# Editing a minibinder against Gem-associated protein 7-like isoform X2

The target was Gem-associated protein 7-like isoform X2 from Diaphorina citri.

Target sequence: MDVDRTSSRSDEEIAAEMREKFLKTMSSLSGQPCTINMFERTVVTAEFQGTNSDLTEFYVRNLKTPIGTFHEHALLRVDDIVDIEI

Starting binder: MSRKVKIILNPEEVEEEEDEEVIRVENENGEEIEVRLDDDVEWIIAIFPERFRDQYERFARRLARRFEVTEFNFRASDGKTYYVAIAFRRRR

The two are predicted to dock like this:
Amino acid sequence: MDVDRTSSRSDEEIAAEMREKFLKTMSSLSGQPCTINMFERTVVTAEFQGTNSDLTEFYVRNLKTPIGTFHEHALLRVDDIVDIEI
Amino acid sequence: MSRKVKIILNPEEVEEEEDEEVIRVENENGEEIEVRLDDDVEWIIAIFPERFRDQYERFARRLARRFEVTEFNFRASDGKTYYVAIAFRRRR
């Protein structure tokens, strides 16, 4: 009988499954142009690449700032981001 | 069809407006975001710190008016727990 295996799915196992689903969702957006609203009403544009599993950093490419600065690769701290529009 | 996605990070205040189609969200840095339920955004992804569970619940309830919402939480490797809503706009 497989009832014990079904009933043995813990909250931790369910949470891990959902985290993997979330990260796969993030990965599916990789390569899309995005607008990132940051601290101090700073708006930047970039190519979305992904996030780390701790949700502390977002990786982007071709970051362009309002003052004309360009970064081919950038890690943006989640604490500095208000939202991301893709 | 172009996809439009909005990812909202670390909100800590959620204010309901008289306009039922508007939610105001403020993060820990004091930045305010207006979230409209009647625009063309297809996906909304919102990530709330656990300590703002009540605000998360209010936000998710309002999203459910126009979006199909999948909710979960997870513990990051830094020990912090987050509530996540992944909302996809319903086709009526």

Every structure and binding outcome here came from computation, not from experiment.

1. With I86L, the binder was predicted to hold the target more firmly. This strand position traded target Phe22 for Lys21 and Thr25 on the same helix, perhaps because leucine branches farther from the backbone. Binder Lys4 also gained a backbone hydrogen bond to target Ile86. The design became the reference, the base for subsequent edits.

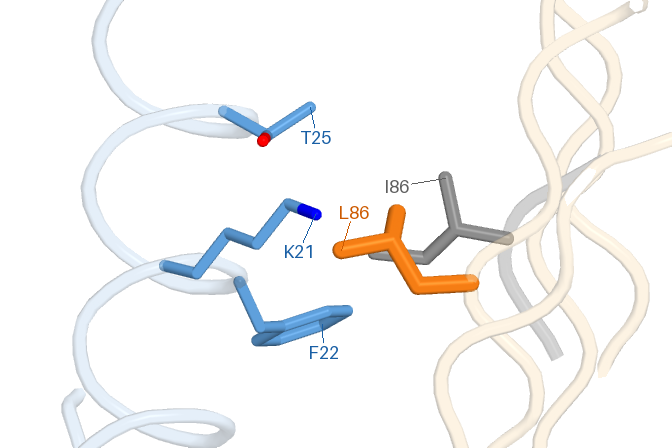
I86L beside target Lys21, Phe22 and Thr25, with the old side chain gray, the new orange and target residues blue. The close-ups each come from a single predicted structure, whose polar contacts are dashed; the description keeps to bonds found in a majority of the models.

2. The prediction for K4R with D78N read as affinity-enhancing. Binder Arg4 kept the backbone bond to target Ile86, and loop residue Asn78 grazed target Thr56. These contacts hardly explained the gain, but both edits entered the reference.

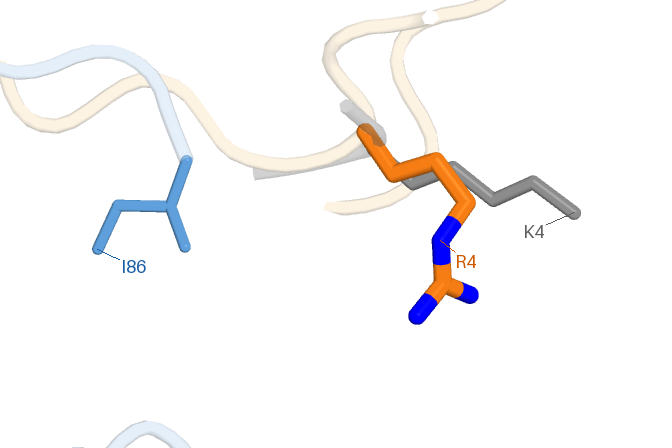
K4R beside target Ile86.

3. When it came to F74Y, A76K and S77Y, modelled binding got worse. Binder Tyr74 added a hydrogen bond to the target's Ser53 backbone, and Lys76 lay against target Asp54 as alanine had. Binder Tyr77 kept only the backbone bond to that aspartate, and losing serine's other contacts may have contributed.

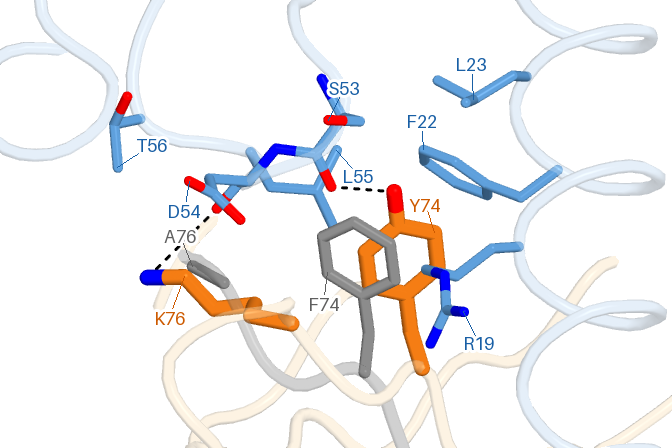
F74Y and A76K near target Arg19, Phe22, Ser53, Asp54 and Leu55.

4. On this prediction, K6L, E31P and N73P made binding stronger. Binder position 6 exchanged salt bridges with target Asp83 and Glu85 for packing against Asp83. Binder Pro31 gave up a hydrogen bond to target Glu40 and sat against Asn37 and Val82, while binder Pro73 made no lasting contact. Binder Asn10 and Asn27 both reached target Phe39, and Asn10 bonded to the target's Ile81 backbone. All three edits were kept.

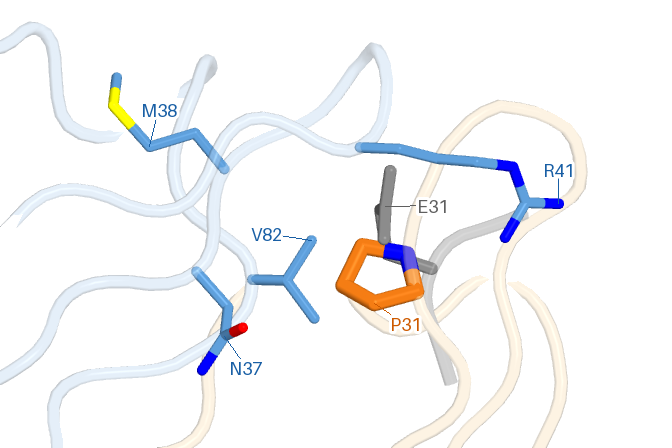
E31P near target Asn37 and Val82, with the old binder overlaid on the new pose.

5. Computationally, the binder carrying F74K bound far less well than the reference. The phenyl ring had lain among target Arg19, Phe22 and Leu55; lysine kept only Leu55, although it bonded to the Ser53 backbone. Losing the ring and placing a positive charge near an arginine were both plausible costs.

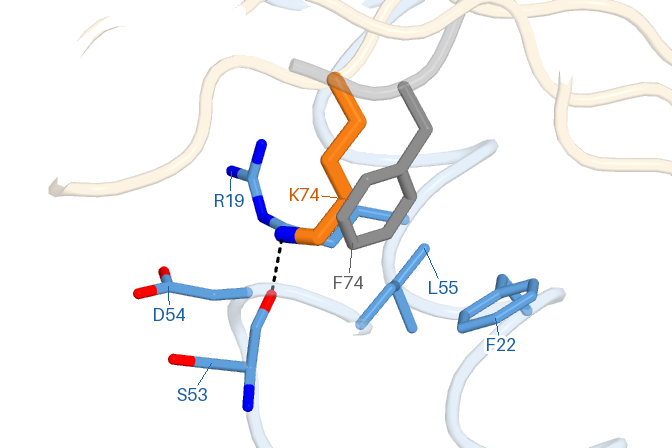
F74K among target Arg19, Phe22, Ser53 and Leu55.

6. With R4A, the binder was expected to hold the target much less firmly. Alanine made a backbone bond to target Ile86, which arginine only brushed in the reference, so local contacts did not explain the drop. Farther away, binder Asn10 lost target Phe39 and Ile81.

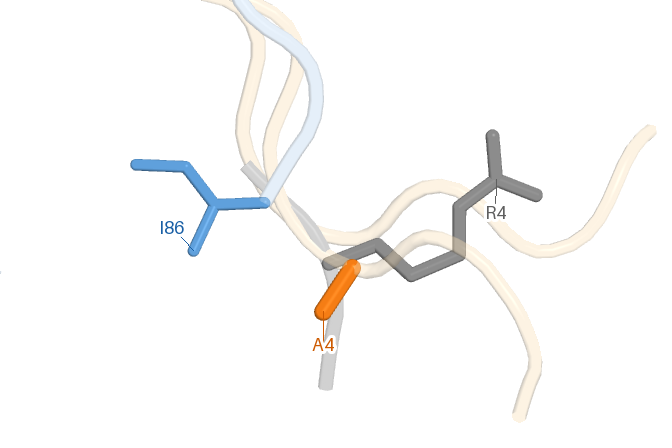
R4A beside target Ile86.

7. The computed verdict on I45L with R75Y was strongly affinity-reducing. Binder Leu45 kept target Met26 and added Phe22, but binder Leu86 lost that same ring, suggesting a rearranged hydrophobic face. Binder Tyr75 also lost the backbone bond to target Arg19. Neither edit could be blamed alone.

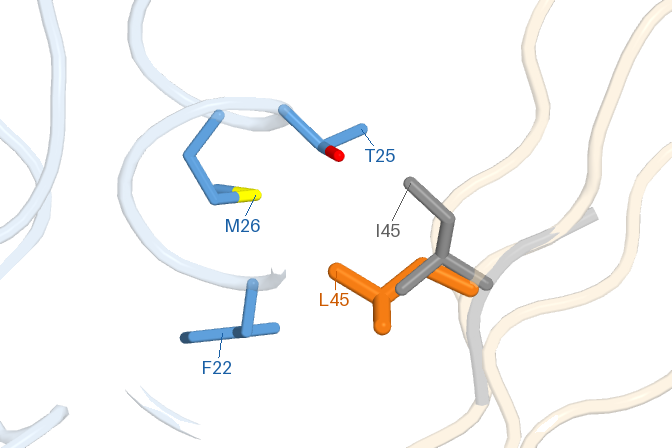
I45L facing target Phe22, Thr25 and Met26.

8. As for L6E, L9E, I45F and F74W, predicted binding got worse. Neither glutamate held a target contact, and the pose shifted: backbone pairing with target Ile84 and Ile86 passed from binder Val5 and Ile7 to binder Glu42, Trp43 and Phe45. Binder Trp74 stayed near target Arg19 but lost Phe22. Charging binder position 9, formerly against target Phe58 and Ile81, probably helped dislodge the first strand.

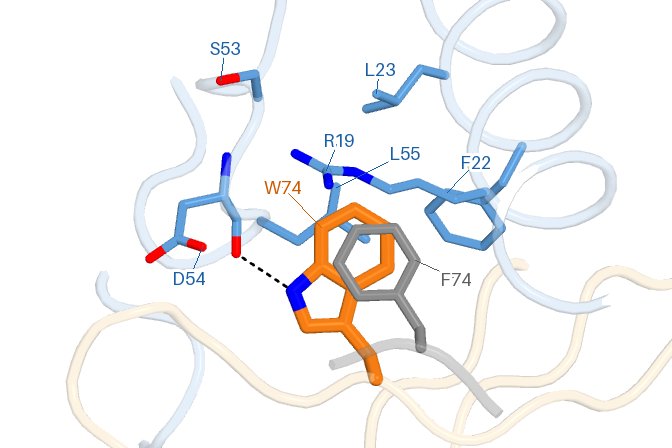
F74W near target Arg19, Ser53, Asp54 and Leu55.

9. In the model, W43Y with F74E made binding much weaker. Binder Tyr43 kept target Thr25 but lost Leu29, which the larger tryptophan had reached. Binder Glu74 formed a salt bridge with target Arg19 but left Phe22. The ion pair apparently could not repay the lost hydrophobic contact.

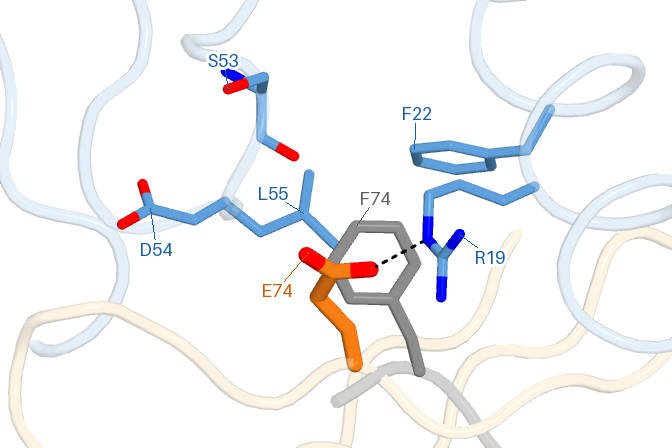
F74E near target Arg19, Phe22, Asp54 and Leu55.

10. Computationally, the design with W43F, I47A and F72M compared very unfavorably with the reference. Binder Phe43 lost target Thr25 and Leu29, while binder Ala47 lost target Phe22 and only skimmed Leu55. Binder Met72 retained target Met18 and Phe22. The smaller side chains probably left the target helix poorly covered.

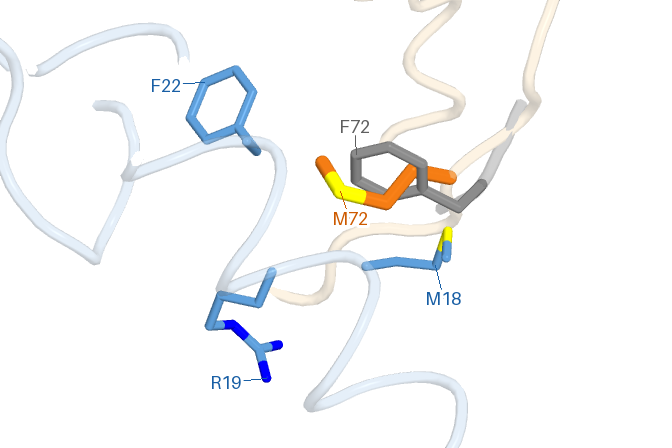
F72M beside target Met18, Arg19 and Phe22.

11. With P31E, the modelled binder held the target far less firmly. Restoring glutamate recovered the hydrogen bond to the target's Glu40 backbone, but binder Asn10 lost target Phe39, Val78 and Ile81. This reversal isolated proline's value, which may lie in stiffening its loop and so positioning nearby residues.

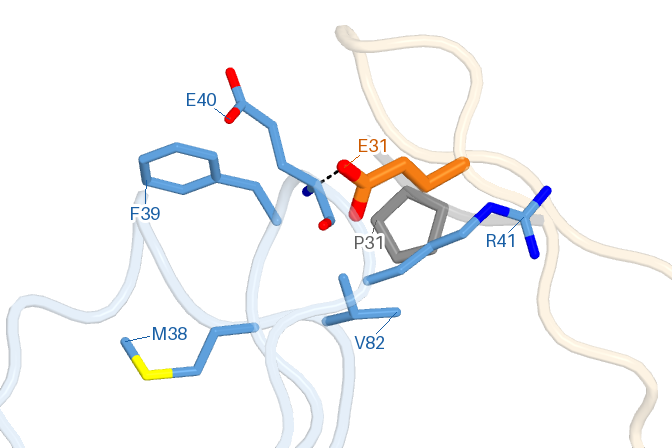
P31E near target Phe39, Glu40 and Val82, with the old binder overlaid on the new pose.

12. The prediction for L9Y with N10M was sharply affinity-reducing. Binder Leu9 had nestled against target Phe58, Ile81 and Asp83 and paired with the Val82 backbone; tyrosine contacted only Val78. Binder Met10, lacking asparagine's amide, held no contact. Added bulk and lost hydrogen bonds could both have mattered.

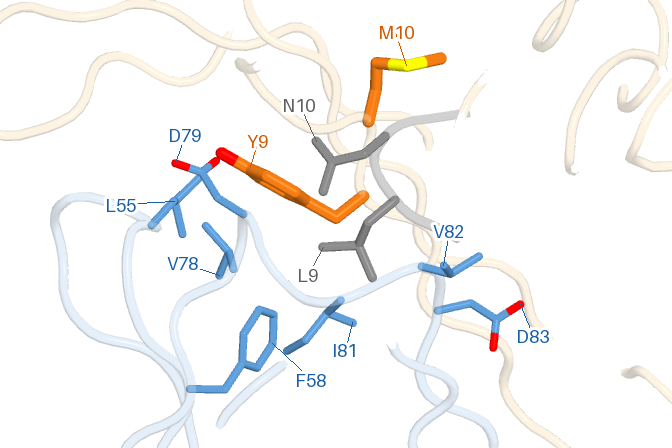
L9Y and N10M near target Phe58, Val78, Ile81 and Val82.

13. When it came to R75Q, predicted binding stayed about where it was. Glutamine preserved the bond to target Arg19, which used the binder's backbone and so presumably did not need arginine's side chain. The reference was unchanged.

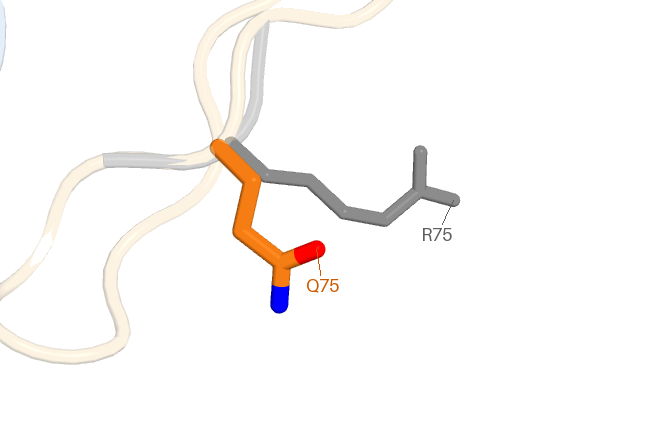
R75Q, with no target residue close enough to draw.

14. On this prediction, I7L, N27D, R75Q and K80E made binding far weaker. Binder Leu7 still paired with target Ile84 but lost Met26, and binder Asp27 stayed on target Phe39. Binder Glu80 forfeited a salt bridge with target Asp79, possibly adding repulsion. Binder Gln75 lost its bond to target Arg19, though its neutrality alone pointed to the other edits or the combination.

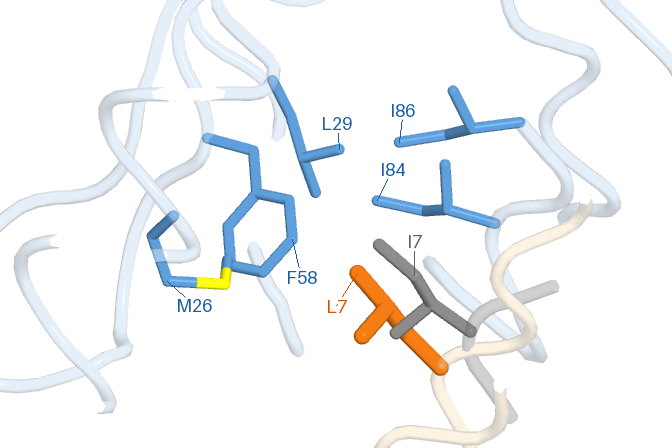
I7L near target Met26, Leu29 and Ile84.

15. Computationally, the binder carrying L9I and L86E fell far below the reference. Binder Ile9 preserved the backbone pairing and most hydrophobic contacts. Binder Glu86 hydrogen-bonded to target Thr25 but abandoned Lys21 and Phe22. A carboxylate probably suited this nonpolar face poorly, although binder Asn10 also lost contacts.

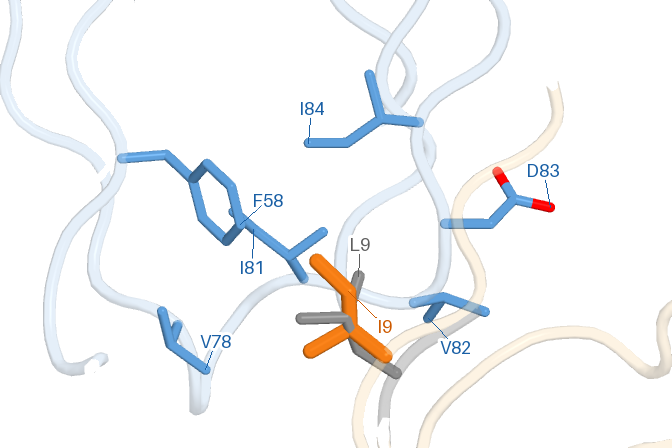
L9I among target Phe58, Ile81, Val82 and Ile84.

16. With I45L and F88I, the predicted hold on the target was much looser. Binder position 45 switched from target Met26 to Phe22, which binder Ile47 lost, and binder position 88 gave up a faint contact with target Thr25. As in design 7, leucine at 45 coincided with a neighbor leaving Phe22, but it was never tested alone.

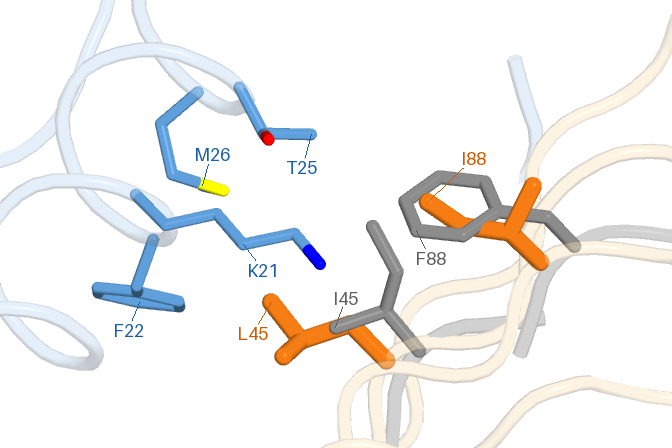
I45L and F88I facing target Lys21, Phe22, Thr25 and Met26.

17. The computed verdict on R3M, F74Y, S77P and L86M was affinity-enhancing. Binder Met3 reached target Glu85, and binder Met86 added target Thr25 to Lys21 and Phe22. Binder Tyr74 kept the ring's contacts and bonded to the target's Ser53 backbone. Binder Pro77 rested on target Ser53 and Asp54, while binder Asn78 supplied a backbone bond to Asp54 as serine's bond disappeared. F74Y had also appeared in design 3, so its surroundings probably mattered. This became the reference.

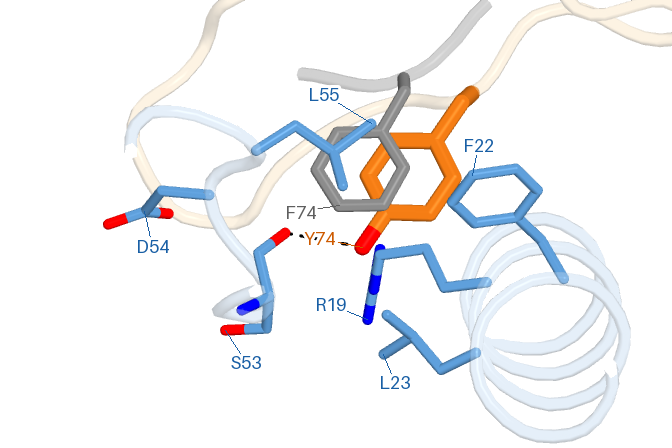
F74Y among target Arg19, Phe22, Ser53 and Leu55.

18. As for R4H, N29H, I47M and R75K, modelled binding got much worse. Binder His4 and His29 lost backbone bonds to target Ile86 and Glu40, respectively. Binder Met47 added target Leu55, and binder Lys75 engaged target Ala15 and Arg19, apparently without compensating.

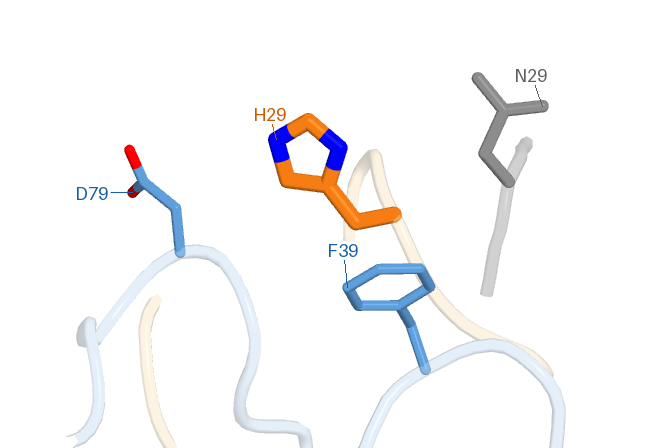
N29H near target Phe39 and Asp79, with the old binder overlaid on the new pose.

19. In the model, N27D, P31R, I33M and F72V made binding weaker. Binder Asp27, Met33 and Val72 lost target Phe39, Val82 and Phe22, respectively. Binder Arg31 stayed on target Val82, but binder Asn10 lost its contacts, echoing the earlier removal of proline.

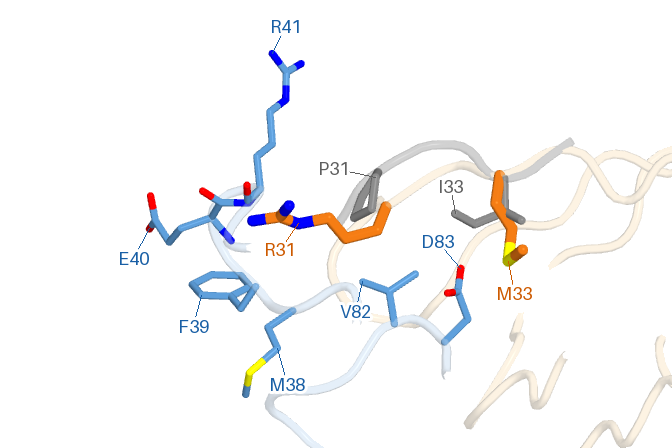
P31R and I33M near target Phe39, Val82 and Asp83, with the old binder overlaid on the new pose.

Design 17 was the best overall, with a confidently modelled interface and far better predicted binding than the start. It carried R3M, K4R, K6L, E31P, N73P, F74Y, S77P, D78N and I86M.

Final binder: MSMRVLIILNPEEVEEEEDEEVIRVENENGPEIEVRLDDDVEWIIAIFPERFRDQYERFARRLARRFEVTEFPYRAPNGKTYYVAMAFRRRR

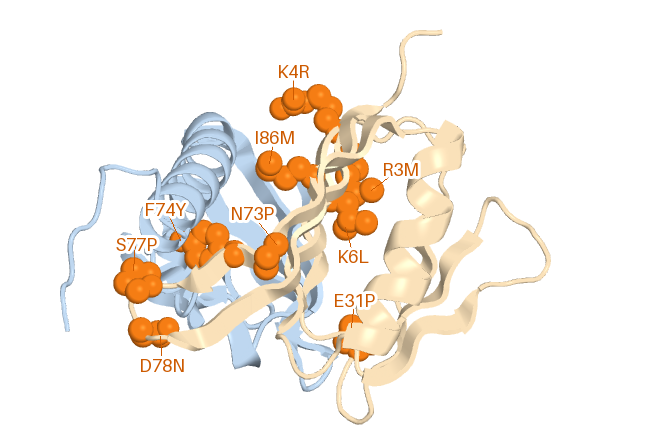
The final complex, with the target pale blue, the binder pale orange and side chains that differ from the start as orange spheres.

The predictions favored a binder whose first strand paired with target Val82 to Ile86, with aliphatic residues at binder positions 5, 7 and 9 against target Leu29, Met26 and Ile81. They preferred arginine to alanine at binder position 4, and proline at 31 together with an Asn10 that hydrogen-bonded to the target backbone.

Over the target helix around Phe22, they favored a broad hydrophobic face of binder Trp43, Ile45, Ile47, Phe72 and Val84, with leucine or methionine at 86. Binder position 74 did best with an aromatic ring between target Arg19, Phe22 and Leu55, either phenylalanine or, alongside binder Pro77 and its companion edits, tyrosine. Charge at 74 was disfavored, as were combinations that put glutamate at binder position 9 or 86 or shrank the hydrophobic face. A new salt bridge or hydrogen bond seldom made up for lost packing in these predictions.